The surface that the binder covered was made of several helices and an adjoining acidic loop, and it mixed nonpolar patches with polar and charged side chains. It belonged to a DUF732 domain-containing protein from Mycobacteriaceae, and the binder was a nanobody of 119 residues. Every structure and every effect on binding described here was predicted by computation, not measured.

Target sequence: MKRLIAGSALALAACGMTAGTANAEPAGSSTQDTTFFRLLTTPDDDGFFITVTNPSLLRTQGLAVCQRMDNGMDGLDAVYGMMADGPYPWDTANSISSAAVVAYCPEHLQD

Starting nanobody: QVQLVESGGGLVQAGGSLRLSCAASGSTAIVIQSGWYRQAPGKQRELVATINILNITNYADSVKGRFTISRDNAKNTVYLQMNSLKPEDTAVYYCRHLVYEDGEVVTYWGQGTQVTVSS

Co-folded model of the target and the binder:
């Protein structure tokens, strides 16, 4: 299991980095975070939505979806990973994973 | 801003097949979920099939094993392959997209395409 770490100045930044700019993966922007939580908390046509009790953890778990897909997992495997992370039931894991791809890694929509 | 156009409906004998297409045009909004719904005369509109952004599908029990929803992102098109058609499948079929657009979740519907299955 991986935890995504977001930050502009990871200690992992090698020589040649200017102060405060190095990170391997930036934290989601405030716009991306807004999109993520909007998608999770807006009821769908069946009235399903996510009640967010730990937004910092959920954001980290959402970014992990993108990392898994960057590493070659497809959408279904990413959902299975999310189920294990919570643990979350299927509908919840599916919703979190879908919102994460839309918000944080829309490039994977073409995969 | 998104326009949906269904095609592929028509008259077919029982046991036959049809493939419906739903082409999306307009803005590049993110489609979160796409689906097919149908409405027979005198009945309420009912869900037939959905496919979400992660390619996870869901089907009404009455069509499982006979219908397949799929998506071609390069063509902005969602398909419904309908096999082993029955007279009970006769309805107007509507395409639906659930879209994230300008900070809002918005639903778009197509105009519908008639499917008629004769016995």
């Amino acid at each position: 299991m991986k935890r995504l770490i977001a930050g502009s100045a990871l200690a992992l930044a090698a020589c040649g980095m200017t102060a405060g700019t190095a990170n391997a993966e930036p934290a989601g922007s405030s716009t991306q975070d807004t999109t993520f939580f909007r998608l999770l908390t807006t009821p769908d046509d069946d009235g399903f939505f996510i009640t967010v009790t730990n937004p910092s953890l959920l954001r980290t778990q959402g970014l992990a979806v993108c990392q898994r897909m960057d590493n070659g997992m497809d959408g279904l495997d990413a959902v299975y990973g999310m189920m294990a992370d919570g643990p979350y039931p299927w509908d919840t894991a599916n919703s979190i994973s879908s919102a994460a791809v839309v918000a944080y890694c829309p490039e994977h929509l073409q995969d | 801003q998104v326009q949906l156009v269904e095609s592929g409906g028509g008259l077919v004998q029982a046991g036959g097949s049809l493939r419906l297409s739903c082409a999306a045009s307009g803005s590049t909004a993110i489609v979160i979920q796409s689906g097919w719904y149908r409405q027979a005369p005198g009945k309420q509109r009912e869900l037939v099939a959905t496919i979400n952004i992660l390619n996870i599908t869901n089907y009404a029990d009455s069509v499982k094993g006979r219908f397949t929803i799929s998506r071609d992102n390069a063509k902005n098109t969602v398909y419904l392959q309908m096999n082993s058609l029955k007279p009970e499948d006769t309805a107007v079929y509507y395409c639906r997209h659930l879209v994230y657009e300008d900070g809002e979740v918005v639903t778009y519907w197509g105009q519908g395409t008639q499917v008629t299955v004769s016995s």

Residues are numbered sequentially along each chain, not by an antibody scheme. In the starting model, the nanobody's CDR1 and CDR2 loops lay against the helices, notably at target residues L39, S98, V102 and L109. CDR3 reached target T35 and R38 and the loop from T42 to D45. Each candidate carried one substitution and was compared with the baseline, the best design up to that point.

## L98R in CDR3

When L98R was introduced into the starting design, predicted binding improved greatly. The leucine had made no lasting contact, whereas the arginine hydrogen-bonded to the backbone of target P43 and lay against D44. The binder shifted, and its Y100 gained contact with target R38. A long, positively charged hydrogen-bond donor probably suited this acidic loop, and L98R entered the baseline.

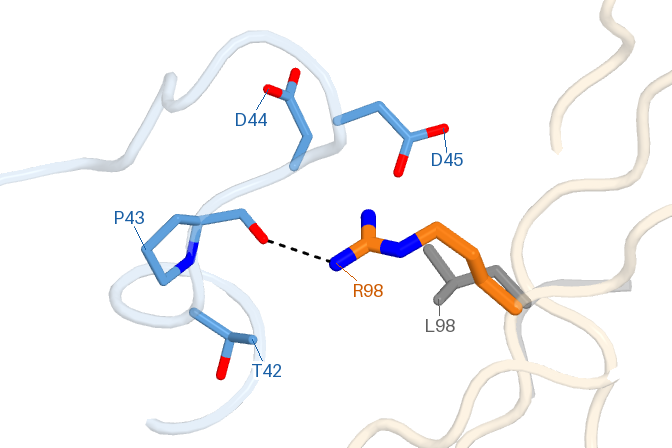
L98R beside target T42, P43, D44 and D45, with the old side chain gray, the new one orange and target residues blue. Dashes in these pictures mark polar contacts in a single prediction; the text follows the consensus of the predictions, so the two can differ.

## L54Y in CDR2

Carrying L54Y, the binder was predicted to bind far more weakly than the baseline. The leucine had nestled among target G75, S97, S98 and V101, but with tyrosine no reliable arrangement of the complex emerged. The rigid ring and its hydroxyl may have been too much for the site. Leucine stayed.

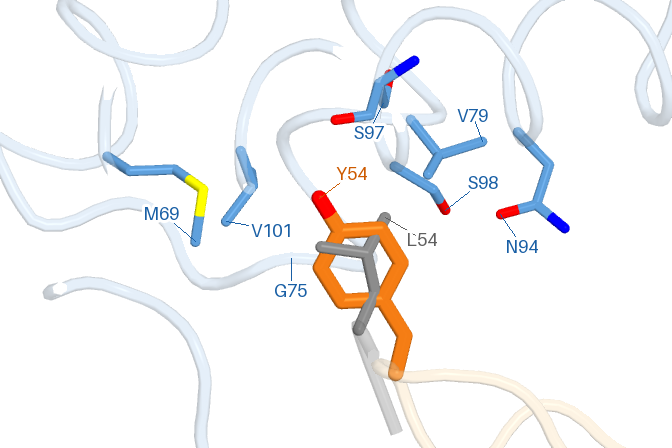
L54Y with target G75, S97, S98, V101 and their neighbors.

## Y100G in CDR3

The binder with Y100G fell far short of the baseline in predicted binding, and it could not be placed on the target with confidence. The tyrosine had hydrogen-bonded to target T35 while resting against T35, R38 and L39. Glycine has no side chain to do either job and may also have loosened the loop. Tyrosine was retained.

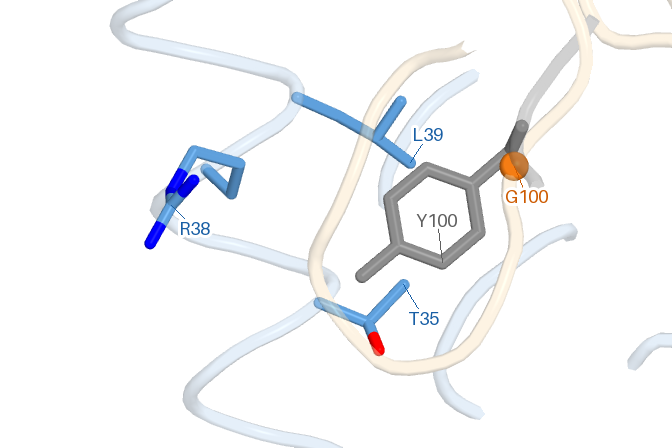
Y100G with target T35, R38 and L39.

## V105L in CDR3

In the V105L variant, the modelled association was weaker than in the baseline. Valine had touched target T42, and the longer leucine reached L39 as well. However, the binder moved and its Y100 lost contact with target R38. The extra reach seemed to come at the expense of the surrounding fit, so valine remained.

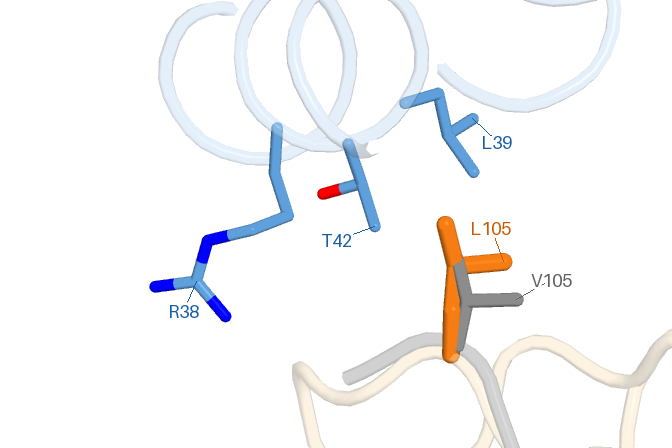
V105L with target R38, L39 and T42.

## R98Y in CDR3

With R98Y, affinity was expected to decrease. Like arginine, tyrosine hydrogen-bonded to the backbone of target P43 and contacted D44. Yet the binder repositioned, losing the hydrogen bond from its framework residue N73 to the target L109 backbone and the contact of its Y100 with target R38. Arginine's charge or flexibility apparently offered something more, and it was kept.

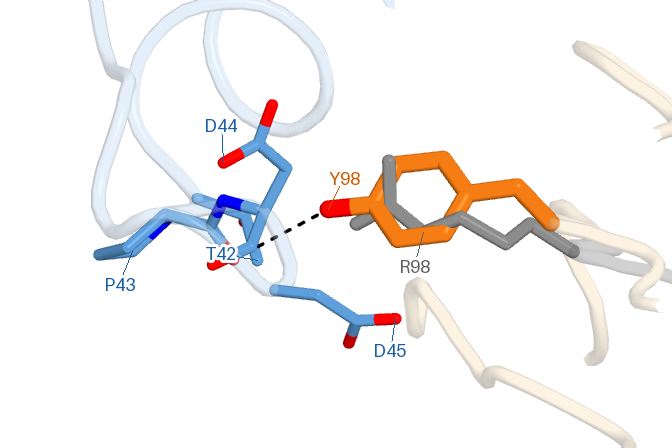
R98Y beside target T42, P43, D44 and D45.

## N52R in CDR2

In the presence of N52R, predicted binding was diminished. Asparagine had hydrogen-bonded to target N94 and S98, while arginine merely leaned on N94 and formed salt bridges with D44 and D46. The binder settled differently, its Q33 engaging target D45 and its I56 meeting N94. Meanwhile, binder L54, N73 and Y100 parted from target S98, L109 and R38, respectively. The salt bridges apparently did not repay these losses, and asparagine stayed.

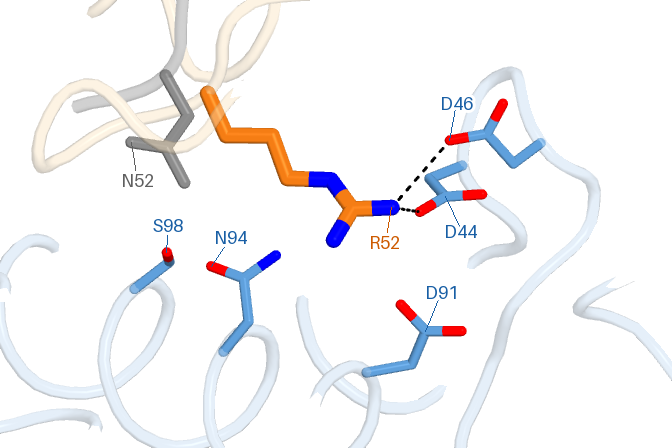
N52R with target D44, D46, D91, N94 and S98.

## R98F in CDR3

When R98F was introduced, computed binding weakened sharply. Phenylalanine kept neither the hydrogen bond to target P43 nor the contact with D44. As the binder shifted, its R96 pressed closer to target D45, but its N73 and Y100 lost their links to target L109 and R38. Leucine and phenylalanine, which lack a side-chain donor, had both fared very poorly against arginine, suggesting that the bond to P43 mattered. Arginine remained.

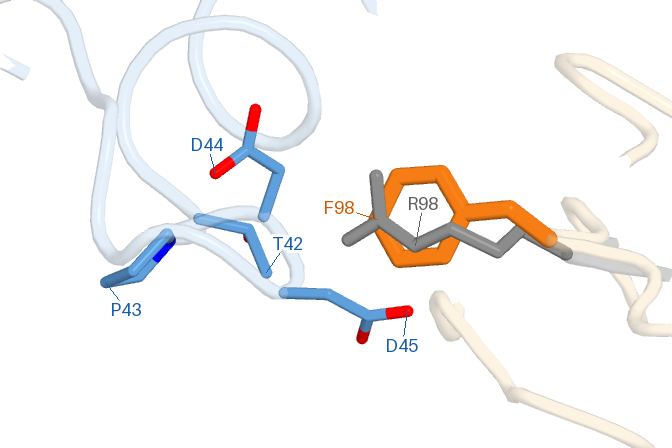
R98F beside target T42, P43, D44 and D45.

## I53M in CDR2

Carrying I53M, the binder was impaired in predicted binding. Methionine preserved the isoleucine's contacts with target S98, V102 and L109 and added V101, with some movement of the binder. The contacts alone did not explain the decline, although a longer, more flexible chain can cost more to fix in place. The substitution was dropped.

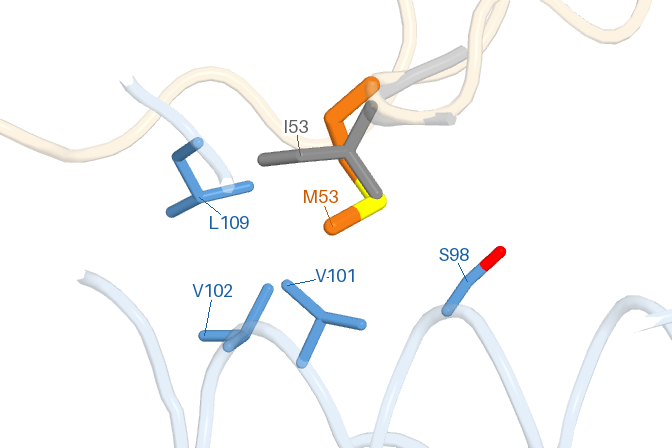
I53M with target S98, V101, V102 and L109.

## L54E in CDR2

The binder with L54E was predicted to underperform the baseline by a wide margin, and no dependable model of the complex was obtained. Glutamate put a negative charge where leucine had fitted against target G75, S97, S98 and V101. Stripping water from a carboxylate with no positive partner is costly, which probably accounted for the result. Leucine was again retained.

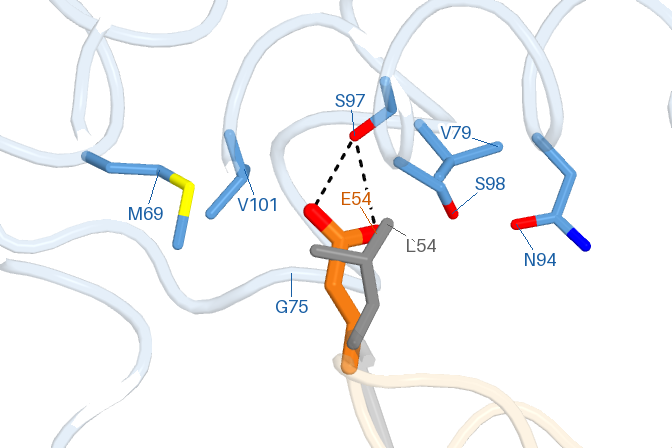
L54E with target G75, S97, S98, V101 and their neighbors.

## Q33L in CDR1

In the Q33L variant, the predicted association was stronger than in the baseline. Both glutamine and leucine only grazed target D45. The binder adjusted its position and its R98 lost contact with target D44, so the contacts offered no clear reason for the gain. Q33L joined L98R in the baseline.

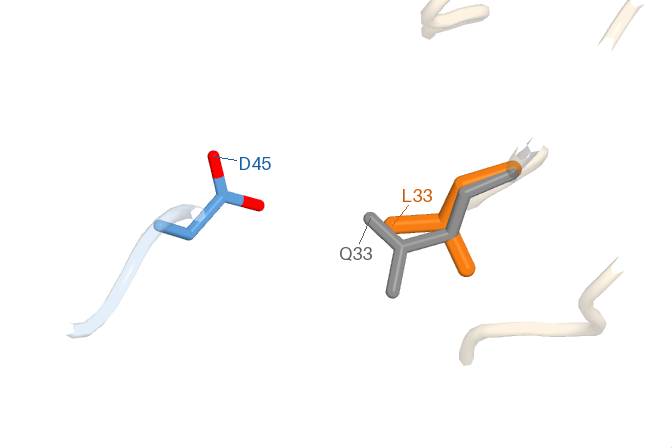
Q33L near target D45.

## I53V in CDR2

With I53V, affinity was expected to increase. In the current baseline, isoleucine touched target S98, V101, V102 and L109, and valine kept all but V101. Together with the methionine result, this suggested that a compact side chain sat more comfortably here than one that reached farther. I53V was carried forward.

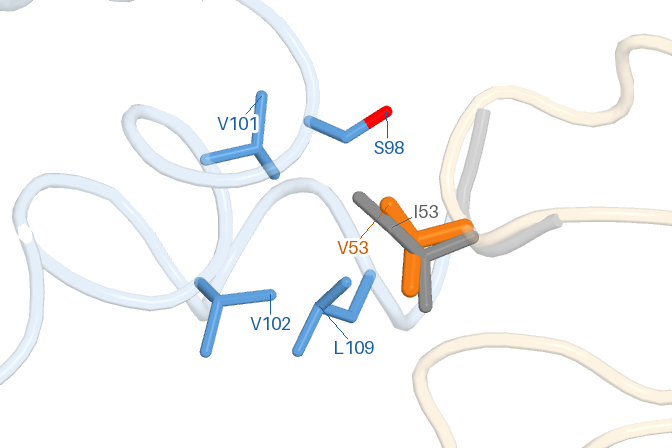
I53V with target S98, V101, V102 and L109.

## I32L in CDR1

In the presence of I32L, predicted binding appeared unaffected. Leucine kept the isoleucine's contact with target L39 and added V102, and binder R98 regained target D44. In exchange, binder I30 and Y100 drew away from target L109 and R38. The gains and losses may have cancelled, and the baseline kept isoleucine.

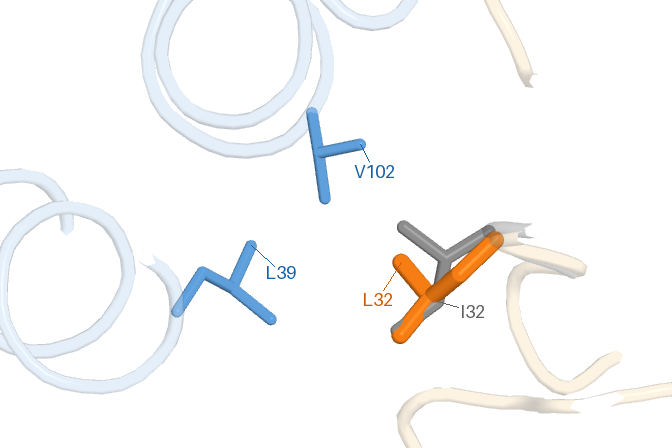
I32L with target L39 and V102.

## Y100H in CDR3

When Y100H was introduced, modelled binding weakened. Histidine still lay against target T35 and L39 but lacked the tyrosine's hydrogen bond to T35 and its contact with R38. Target R38 gained a salt bridge with binder E104 while losing its hydrogen bond to the backbone of binder G103. The smaller ring seemed only a partial substitute, and tyrosine stayed.

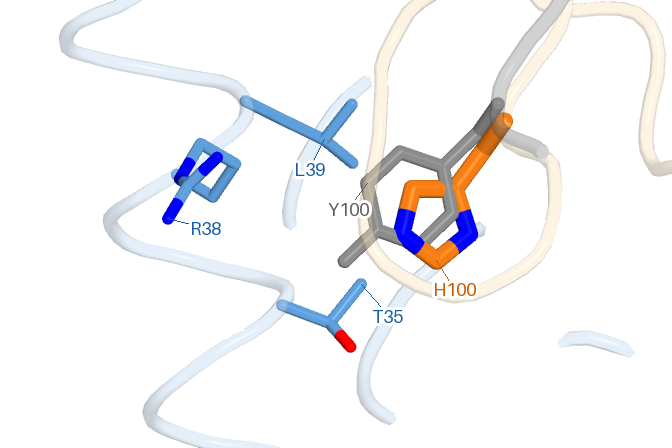
Y100H with target T35, R38 and L39.

## G103D in CDR3

Carrying G103D, the binder was essentially unchanged in predicted binding. Aspartate made the same backbone hydrogen bond to target R38 as glycine, and its negative charge formed no salt bridge with that arginine. The substitution was not adopted.

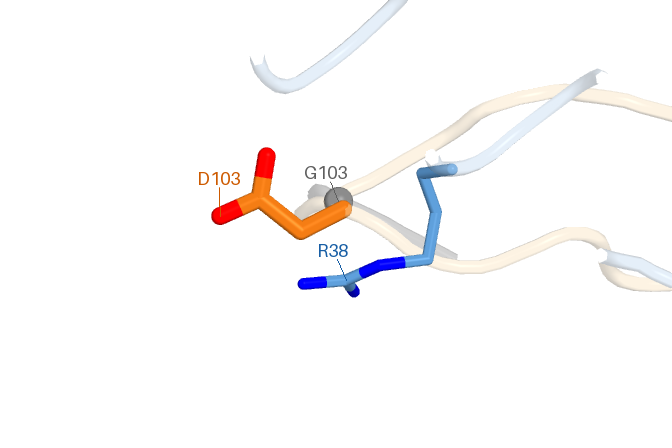
G103D beside target R38.

## G103K in CDR3

The binder with G103K roughly matched the baseline in computed binding. The backbone hydrogen bond to target R38 survived, and lysine added no contact. Since opposite charges gave the same outcome, the side chain probably faced mostly into solvent. Glycine remained.

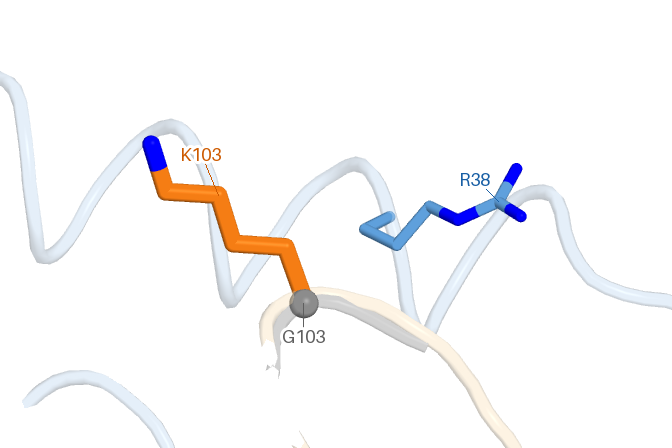
G103K beside target R38.

## L54F in CDR2

In the L54F variant, the modelled association was weaker than in the baseline. Phenylalanine kept the leucine's contacts and extended to target M69 and V79. Binder R98 gained a hydrogen bond to the target T42 backbone and contact with D44, and binder E104 paired with target R38. However, binder I30 and N73 lost target L109, and binder V53 lost V102.

The ring may have wedged the binder away from that neighboring patch. Its milder penalty compared with tyrosine or glutamate was consistent with a site that disfavored polar groups as well as bulk. Leucine was kept.

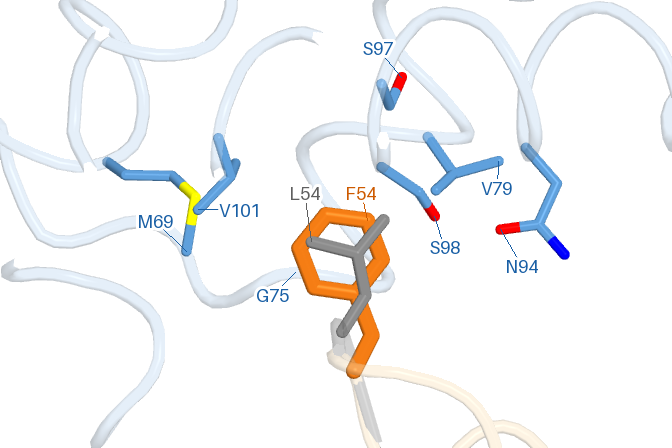
L54F with target M69, G75, V79, S97, S98 and V101.

## E104D in CDR3

With E104D, affinity was expected to stay about the same. The glutamate, paired with target R38 in the starting design, only brushed it in the current baseline, whereas aspartate formed a salt bridge. Such pairs often contribute little when exposed to water, which may have applied here. Glutamate stayed.

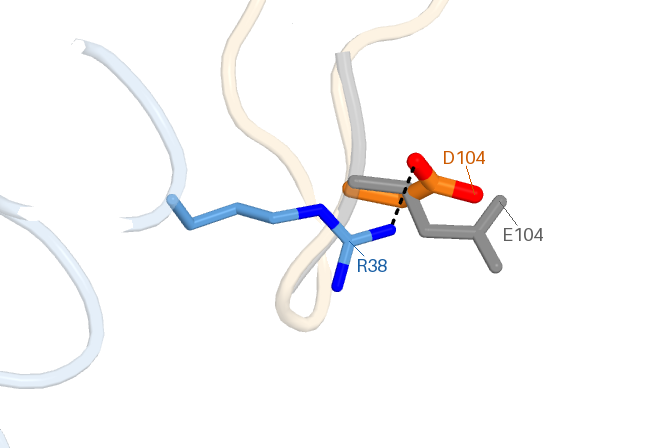
E104D beside target R38.

## Y100K in CDR3

In the presence of Y100K, predicted binding was greatly diminished. Lysine touched only target T35, giving up the hydrogen bond to it and the contacts with R38 and L39. Binder R98 did gain a hydrogen bond to the target T42 backbone. Lysine probably suffered from lacking a flat ring and from bringing positive charge near target R38. Tyrosine was retained.

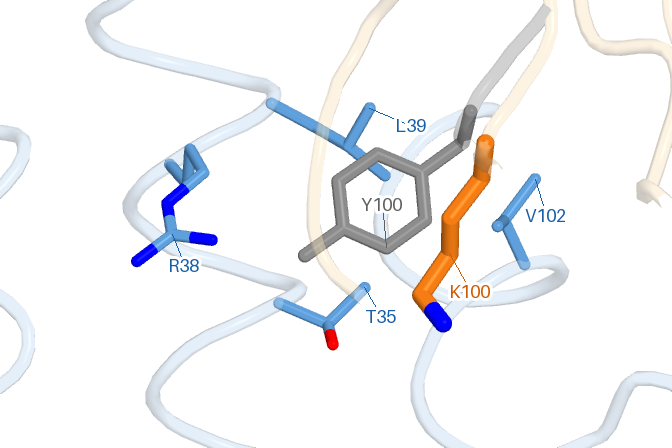
Y100K with target T35, R38, L39 and V102.

## G103M in CDR3

When G103M was introduced, predicted binding was left essentially unchanged. Methionine maintained the glycine's backbone hydrogen bond to target R38 and also reached T34, to no evident benefit. The position again seemed to act through its main chain, and glycine was kept.

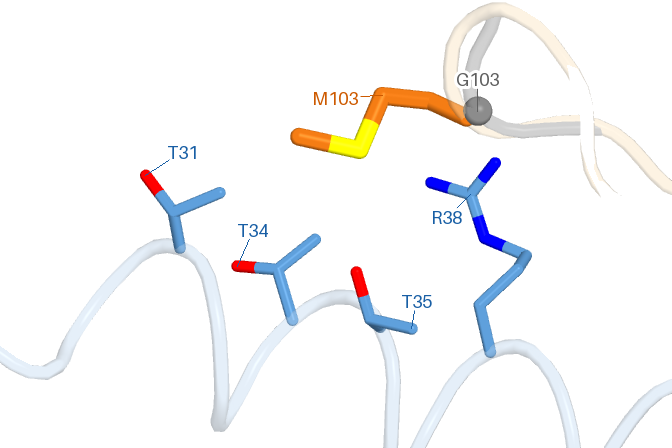
G103M with target T31, T34, T35 and R38.

## The final design and the target's preferences

The best design combined Q33L, I53V and L98R. It was predicted to bind far better than the starting nanobody, and its interface was modelled with confidence.

Final nanobody: QVQLVESGGGLVQAGGSLRLSCAASGSTAIVILSGWYRQAPGKQRELVATINVLNITNYADSVKGRFTISRDNAKNTVYLQMNSLKPEDTAVYYCRHRVYEDGEVVTYWGQGTQVTVSS

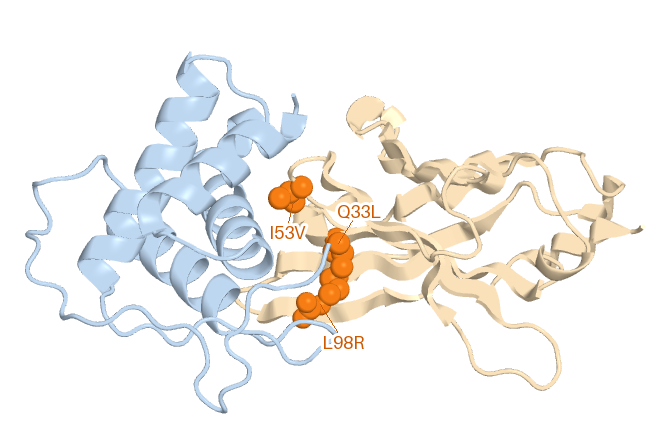
The final complex, with the target pale blue, the binder pale orange and the side chains that differ from the start as orange spheres.

In CDR3, the predictions favored arginine at binder position 98, donating a hydrogen bond to the target P43 backbone, while binder R96 paired with target D45. They favored tyrosine at position 100, whose ring covered target T35, R38 and L39 and whose hydroxyl could bond to T35. Position 103 tolerated varied side chains, and position 104 accepted either acidic residue.

Against the helices, the predictions favored modest aliphatic side chains on the binder: leucine at 54, valine at 53, and isoleucine or leucine at 32. Asparagine at 52 supplied hydrogen bonds to target N94 and S98. Leucine was preferred to glutamine at 33, for reasons that remained unclear. Binder I30, I56 and N73 also contributed contacts but were never varied.

The changes to avoid, according to the predictions, were aromatic or acidic residues at binder position 54, purely nonpolar residues at 98, loss of the tyrosine at 100, and longer side chains at 52, 53 and 105. Several of these added contacts and still fared worse, so the models favored side chains that fitted their own site without disturbing the rest of the interface.